Redesigning a nanobody against a tetratricopeptide repeat protein

The surface covered by this nanobody was a group of helices and adjoining loops on a tetratricopeptide repeat-containing protein from Pseudomonadota, with exposed leucines set among acidic and other polar side chains. Every structure here was predicted, and each effect came from a computed assessment of the interface rather than a measurement.

Target sequence: MTFKSIARNSLVTSILALCTPVFAAEPTIHEVYVAAEAGRYDEAQSMMDQVLLAHPNSATAHFVEAELLAKQGKFAAARLSLATAEQLSPGLPKVKPDAVRKLKSLLASGTAVESGR

Starting nanobody, numbered sequentially along its chain: QVQLVESGGGLVQAGGSLRLSCAASGRTSSIYRTAWFRQAPGKEREFVAAVNLGGSTSYADSVKGRFTISRDNAKNTVFLQMNSLKPEDTAVYYCAALVLEPTGDSYTFSLYWGQGTQVTVSS

Predicted starting complex, target first:
């Protein structure tokens, strides 16, 4: 077995054999916002779940989920998701301050009755 | 550590129904989210359904209206009720759980997978 022969076969085989299993194309946070702004909350939540399962330690992803839940009137769940984001990244330095203020204002105005929708 | 065991798969005719179960054991109080995925031979693993914080559910477009995910917290079990089954639903179905785990002085989320259960839908 010669060194030249092994190197050629290994290189070609390695390139072709790097086909790893890939999940279906992952939604982006931008797509989540687009669906949420259009009122398509079921689609937005499905995309959000896929993002969180792929990036479970992203504080930004948990914050976006909190926004999505709050927009649906699910304030108790939104508060839990916001708390998770803050645990992962205290002070949320990667989130725009205006977005944090808007979410906290919405949660403060939320009543004890959570929307069933 | 969390262990997930799927059950309830099998062979069913198109139009039929199956109910899958995902039983969790170990540190089950640390489970934040549970989801079902599926993978047909030679295809990418794809999202099916999830149950989330506060009990919210979500579904892939291809199963919406036919599949229902639910959770029995007392039994640490998540279910997938699959109705109006089609041949294109044929796949291995996997349960996945997002678990909050201690790491020294802190915590991190880890994704755990079951071994899968085969669902085969015949014409």
């Amino acid at each position: 077995m010669t060194f030249k022969s092994i190197a050629r076969n290994s290189l070609v085989t390695s390139i072709l054999a790097l086909c790893t299993p890939v999940f279906a194309a992952e939604p982006t946070i931008h797509e989540v916002y687009v669906a949420a702004e259009a009122g398509r909350y079921d689609e937005a939540q499905s995309m959000m779940d896929q993002v969180l399962l792929a990036h479970p330690n992203s504080a930004t992803a948990h914050f976006v989920e909190a926004e999505l839940l709050a927009k649906q009137g699910k304030f108790a769940a939104a508060r839990l998701s916001l708390a998770t984001a803050e645990q992962l990244s205290p002070g949320l330095p990667k989130v725009k301050p205006d977005a944090v203020r808007k979410l906290k204002s919405l949660l403060a105005s939320g009543t004890a009755v959570e929307s069933g929708r | 550590q969390v262990q997930l065991v799927e059950s309830g798969g099998g062979l069913v005719q198109a139009g039929g129904s199956l109910r899958l179960s995902c039983a969790a054991s170990g540190r089950t109080s640390s489970i934040y989210r549970t989801a079902w995925f599926r993978q047909a031979p030679g295809k990418e693993r794809e999202f099916v359904a999830a149950v989330n914080l506060g009990g919210s559910t979500s579904y892939a477009d291809s199963v919406k209206g036919r599949f229902t995910i639910s959770r029995d917290n007392a039994k640490n079990t998540v279910f997938l009720q699959m109705n109006s089954l089609k041949p294109e639903d044929t796949a291995v179905y996997y349960c996945a759980a997002l678990v909050l785990e201690p790491t020294g002085d802190s915590y991190t989320f880890s994704l755990y997978w079951g071994q899968g259960t085969q669902v085969t839908v015949s014409s």

At the start, the binder's Ala35, Phe37 and Phe47 gathered around target Leu53. Among its three binding loops, CDR1 supplied Arg33 for a salt bridge to target Glu65, CDR2 formed hydrogen bonds to target Ser46 and Asp49, and CDR3 lay over target Pro56 and Asn57.

Leucine in place of Phe109, in CDR3, was predicted to be strongly deleterious. The phenylalanine had rested against target Pro56, His62, Thr84 and Leu88, with a backbone hydrogen bond to Asn57. The variant could not be placed reliably on the target, suggesting that the starting interface depended on this large ring. The starting design was retained.

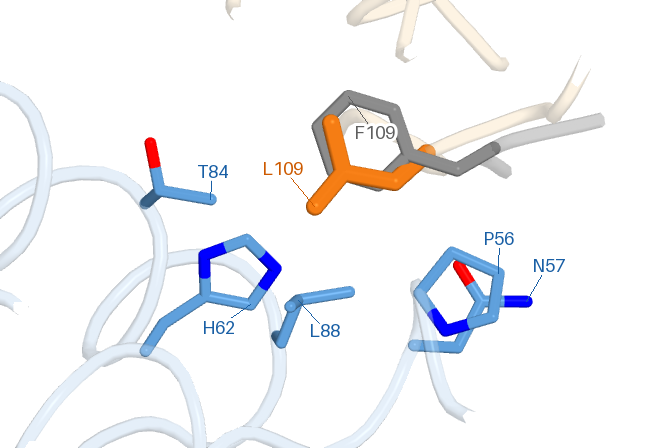
Leucine (orange) in place of Phe109 (gray), with target Pro56, Asn57, His62, Thr84 and Leu88 (blue). Each close-up shows one of several predicted models, with close polar atoms joined by dashes; the text counts only contacts that most of the models share.

Leucine in place of Tyr107, also in CDR3, scored above the starting design. The tyrosine had found no consistent partner, whereas leucine lay against target Gln87, although binder Thr108 lost its hydrogen bond to target Asn57. Reaching the helix that carries Gln87 probably outweighed that loss, and the mutation was kept.

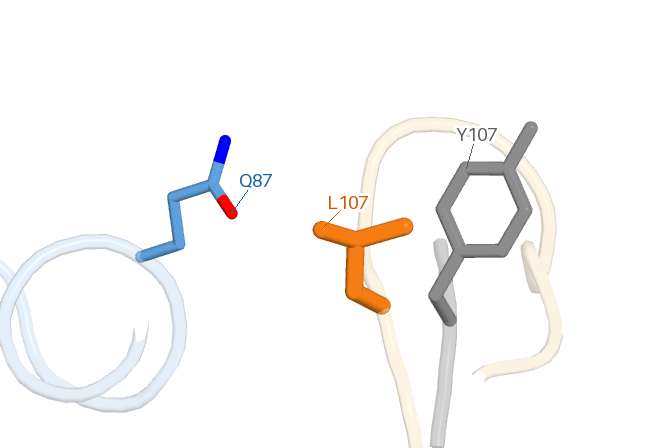
Leucine in place of Tyr107, beside target Gln87.

With phenylalanine in place of Gly54, in CDR2, the nanobody was predicted to bind better than the best design so far. Glycine had made no lasting contact, but the new ring covered target Ala76, Ala77 and Leu80. Small alanines leave room on a helix face for a bulky partner, and burying this nonpolar patch plausibly explained the gain. Phe54 was carried forward with Leu107.

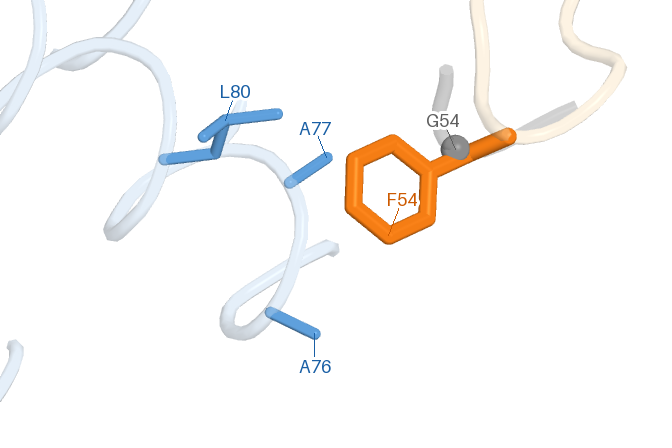
Phenylalanine in place of Gly54, with target Ala76, Ala77 and Leu80.

Proline in place of Leu100, in CDR3, was predicted to be neutral. Neither residue held a contact with the target, and the loop apparently tolerated proline's restricted backbone. Elsewhere, binder Tyr32 met target His62, while binder Glu44 let go of target Ala24. The mutation was not kept.

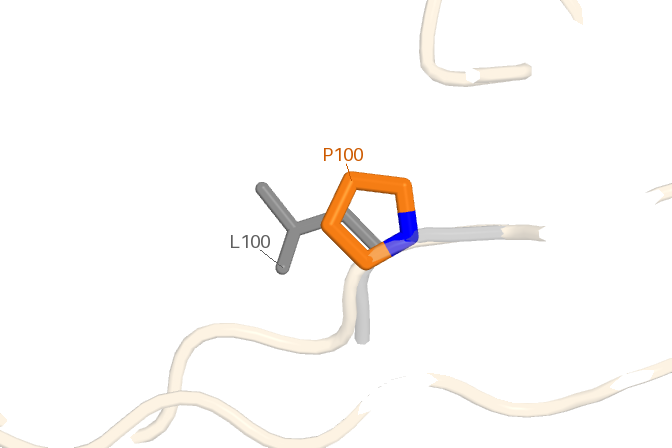
Proline in place of Leu100, with no target residue near enough to show.

Valine in place of Leu107 scored level with the best design so far. Leucine by now touched target Thr84, Gln87 and Leu88, and the shorter valine kept the latter two. The contact with Thr84 therefore seemed dispensable. Leucine stayed.

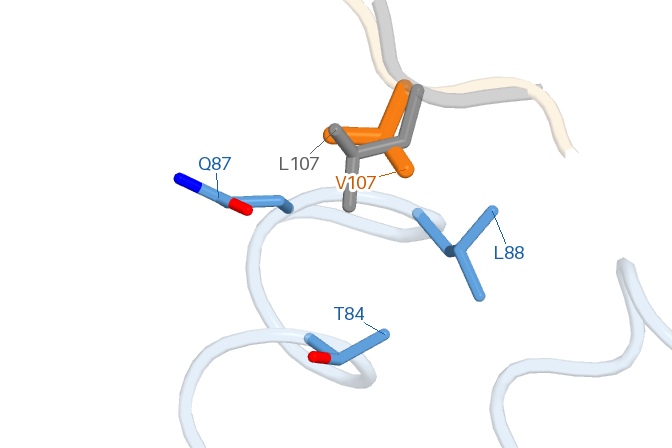
Valine in place of Leu107, with target Thr84, Gln87 and Leu88.

Leucine in place of Phe109, now alongside Phe54 and Leu107, was predicted to be neutral and was not adopted. It preserved the contact with target Pro56 and the backbone hydrogen bond to Asn57, but exchanged His62 and Thr84 for Leu88. Binder Tyr32 picked up target His62 and Ser81, and binder Ser56 formed a hydrogen bond to target Lys74. The two mutations already kept had perhaps anchored the nanobody enough that it no longer needed the ring, illustrating how an effect can depend on the rest of the design.

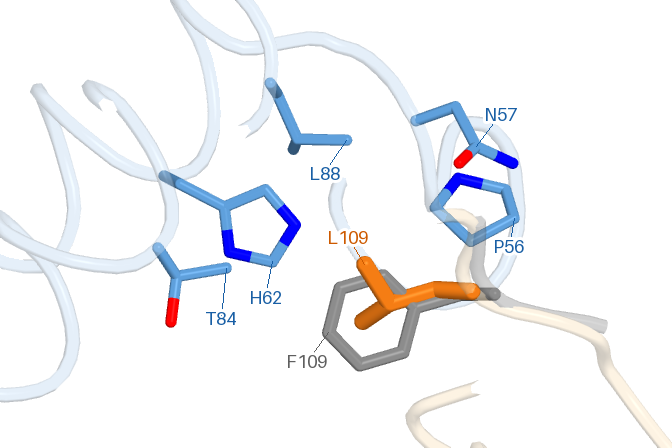
Leucine in place of Phe109, among target Pro56, Asn57, His62, Thr84 and Leu88.

Isoleucine in place of Ser56, in CDR2, was predicted to be beneficial. Serine had only grazed target Lys74, while isoleucine settled against both Lys74 and Gln45. These polar residues have hydrocarbon stems, which probably offered the larger side chain a surface to bury. This variant became the best design so far.

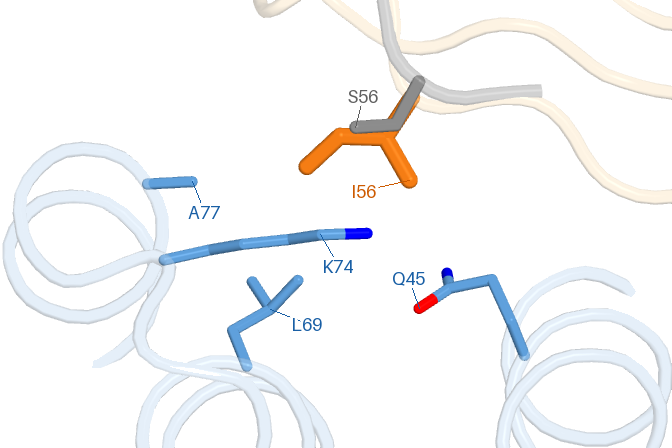
Isoleucine in place of Ser56, with target Gln45, Leu69, Lys74 and Ala77.

Tyrosine in place of Ser58, in CDR2, scored far below the best design so far. Serine had fitted against target Gln45 and Ser46 while forming a hydrogen bond to Asp49. No dependable arrangement of the complex emerged with tyrosine. Its ring was probably too bulky for the site and would have carried the hydroxyl too far out to reproduce that bond. Serine was retained.

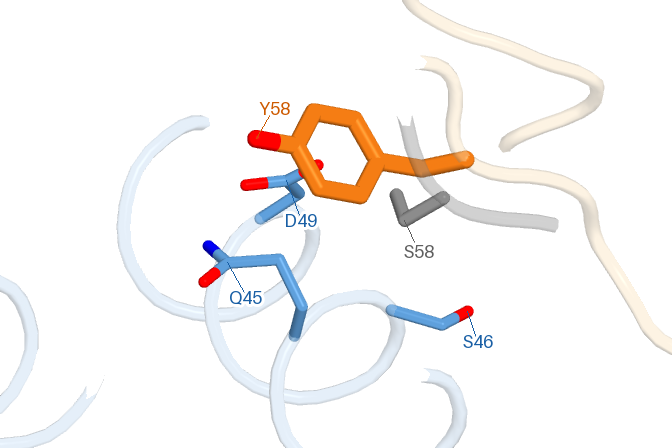
Tyrosine in place of Ser58, with target Gln45, Ser46 and Asp49.

A variant with isoleucine in place of Phe54 was predicted to bind worse and was discarded. Of target Ala76, Ala77 and Leu80, isoleucine reached only Ala77. Binder Phe109 also lost target His62, though binder Leu107 gained target Thr84. Hydrophobicity alone appeared insufficient here, with the breadth of the ring needed to span the patch.

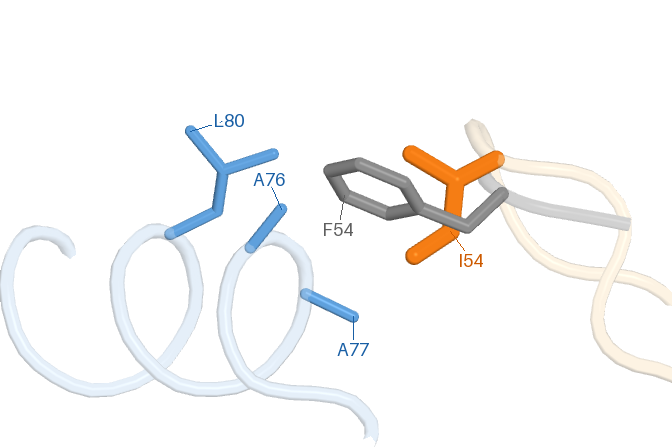
Isoleucine in place of Phe54, near target Ala76, Ala77 and Leu80.

Phenylalanine in place of Leu107 left predicted binding about the same. The ring added target Thr84 to leucine's contacts with Gln87 and Leu88. Binder Tyr32 gained target His62, Leu80 and Thr84, while binder Arg33 slipped off target Leu53. The added contacts brought no evident advantage, and leucine remained.

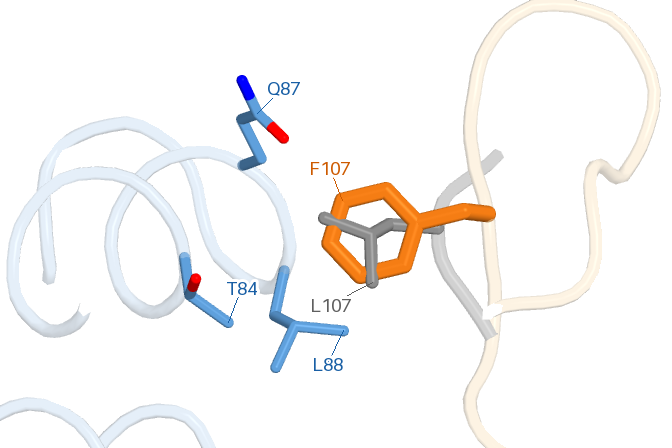
Phenylalanine in place of Leu107, with target Thr84, Gln87 and Leu88.

Methionine in place of Leu107 was predicted to be neutral and was set aside. Packing against target Gln87 and Leu88 gave way to a backbone hydrogen bond with Gln87. Binder Leu98 took over from Arg33 against target Leu53, and binder Tyr32 reached target Leu80. Leucine, valine, phenylalanine and methionine all engaged Gln87 where tyrosine had not, so reaching it may have mattered more than side-chain shape.

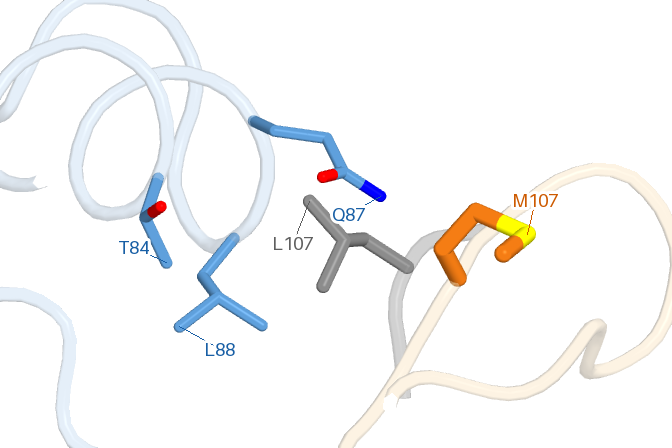
Methionine in place of Leu107, near target Thr84, Gln87 and Leu88.

Leucine in place of Arg33, in CDR1, scored on a par with the best design so far. Arginine had formed salt bridges with target Asp49 and Glu65 and leaned on Leu53. Leucine gave up the bridges but touched Asp49 and Leu53, while the binder's Tyr32 met target His62 and its own Leu53 met target Leu80. The new packing may have compensated, or the bridges may have added little, since pairing charges costs them some hydration. Arginine was kept.

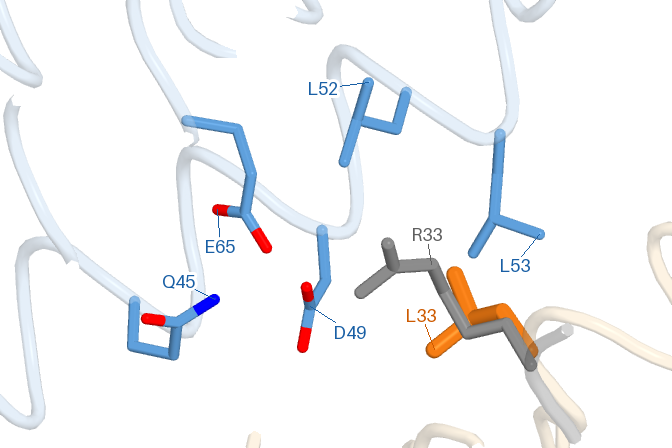
Leucine in place of Arg33, with target Gln45, Asp49, Leu52, Leu53 and Glu65.

For isoleucine in place of Phe109, the predicted effect was neutral. Like leucine, it held target Pro56 and Asn57 and traded His62 and Thr84 for Leu88. Binder Arg33 lost target Leu53, while binder Tyr32 engaged target His62 and Leu80, perhaps making up for the missing ring. Phenylalanine stayed.

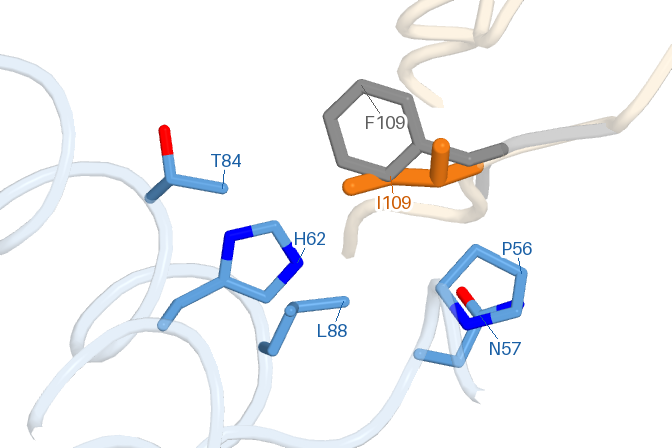
Isoleucine in place of Phe109, with target Pro56, Asn57, His62, Thr84 and Leu88.

Arginine in place of Tyr59, in CDR2, was predicted to bind about equally well and was not taken forward. Both residues made a backbone hydrogen bond to target Ser46, and binder Leu107 gained target Thr84. A bond made through the main chain can survive a change of side chain, which likely explained the tolerance.

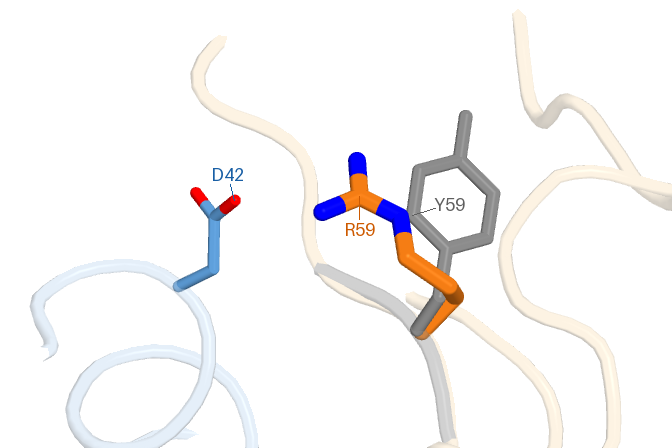
Arginine in place of Tyr59 near target Asp42, with the earlier binder superimposed on the new pose.

Leucine in place of Phe109, with Ile56 now present, scored about the same as the best design so far. It again kept target Pro56 and Asn57 and reached Leu88 instead of His62 and Thr84. Binder Tyr32 gained target His62 and Leu80, and binder Arg33 lost target Leu53. The result supported the idea that the ring had become replaceable, but the mutation was not kept.

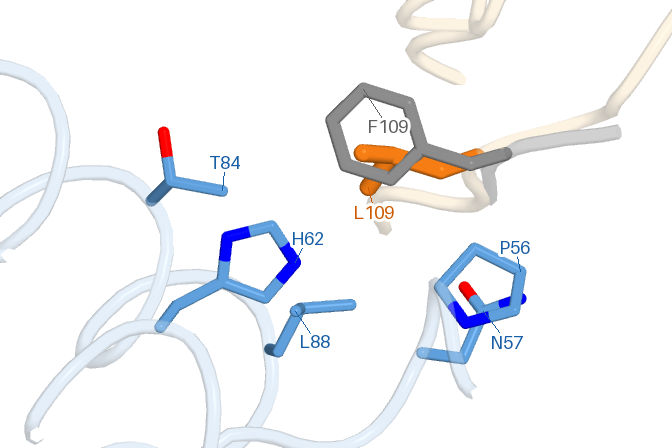
Leucine in place of Phe109, beside target Pro56, Asn57, His62, Thr84 and Leu88.

Asparagine in place of Tyr32, in CDR1, was predicted to be neutral. Tyrosine had merely brushed target Leu80 and Thr84, and asparagine made no persistent contact. Binder Phe54 lost target Ala76 and binder Ile56 lost target Lys74, without apparent cost. Tyr32 thus seemed peripheral in this design, and it was left unchanged.

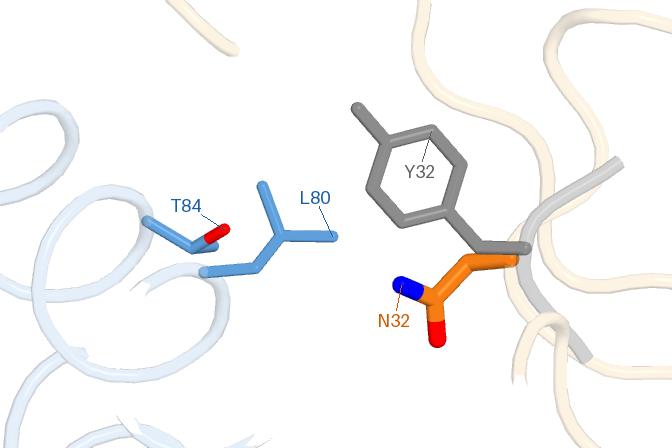
Asparagine in place of Tyr32, with target Leu80 and Thr84.

The best design overall combined phenylalanine in place of Gly54, isoleucine in place of Ser56 and leucine in place of Tyr107. It was predicted to bind far better than the starting nanobody, and its interface was modelled with confidence.

Final nanobody: QVQLVESGGGLVQAGGSLRLSCAASGRTSSIYRTAWFRQAPGKEREFVAAVNLFGITSYADSVKGRFTISRDNAKNTVFLQMNSLKPEDTAVYYCAALVLEPTGDSLTFSLYWGQGTQVTVSS

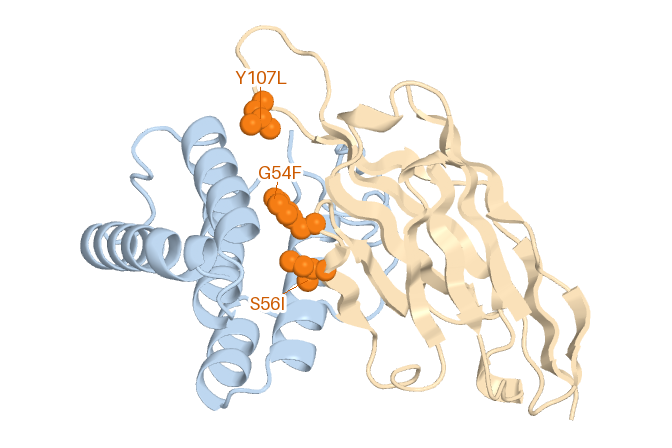
The final complex, with the target pale blue, the binder pale orange, and the side chains of Phe54, Ile56 and Leu107 as orange spheres.

The predictions favored a binder that extended its nonpolar packing around an existing core. In that core, binder Phe37 and Phe47, which were never varied, covered target Leu53, and the small, polar Ser58 bonded to target Asp49. The favored additions were a broad aromatic ring at binder position 54 over target Ala76, Ala77 and Leu80, an aliphatic side chain at 56 against target Gln45 and Lys74, and any of several nonpolar residues at 107 reaching target Gln87. Position 109 suited a hydrophobic residue over target Pro56, while 32, 33, 59 and 100 each tolerated the one replacement tried. The predictions argued against a bulky residue at 58, a narrower side chain at 54, and giving up the ring at 109 before the interface had support elsewhere.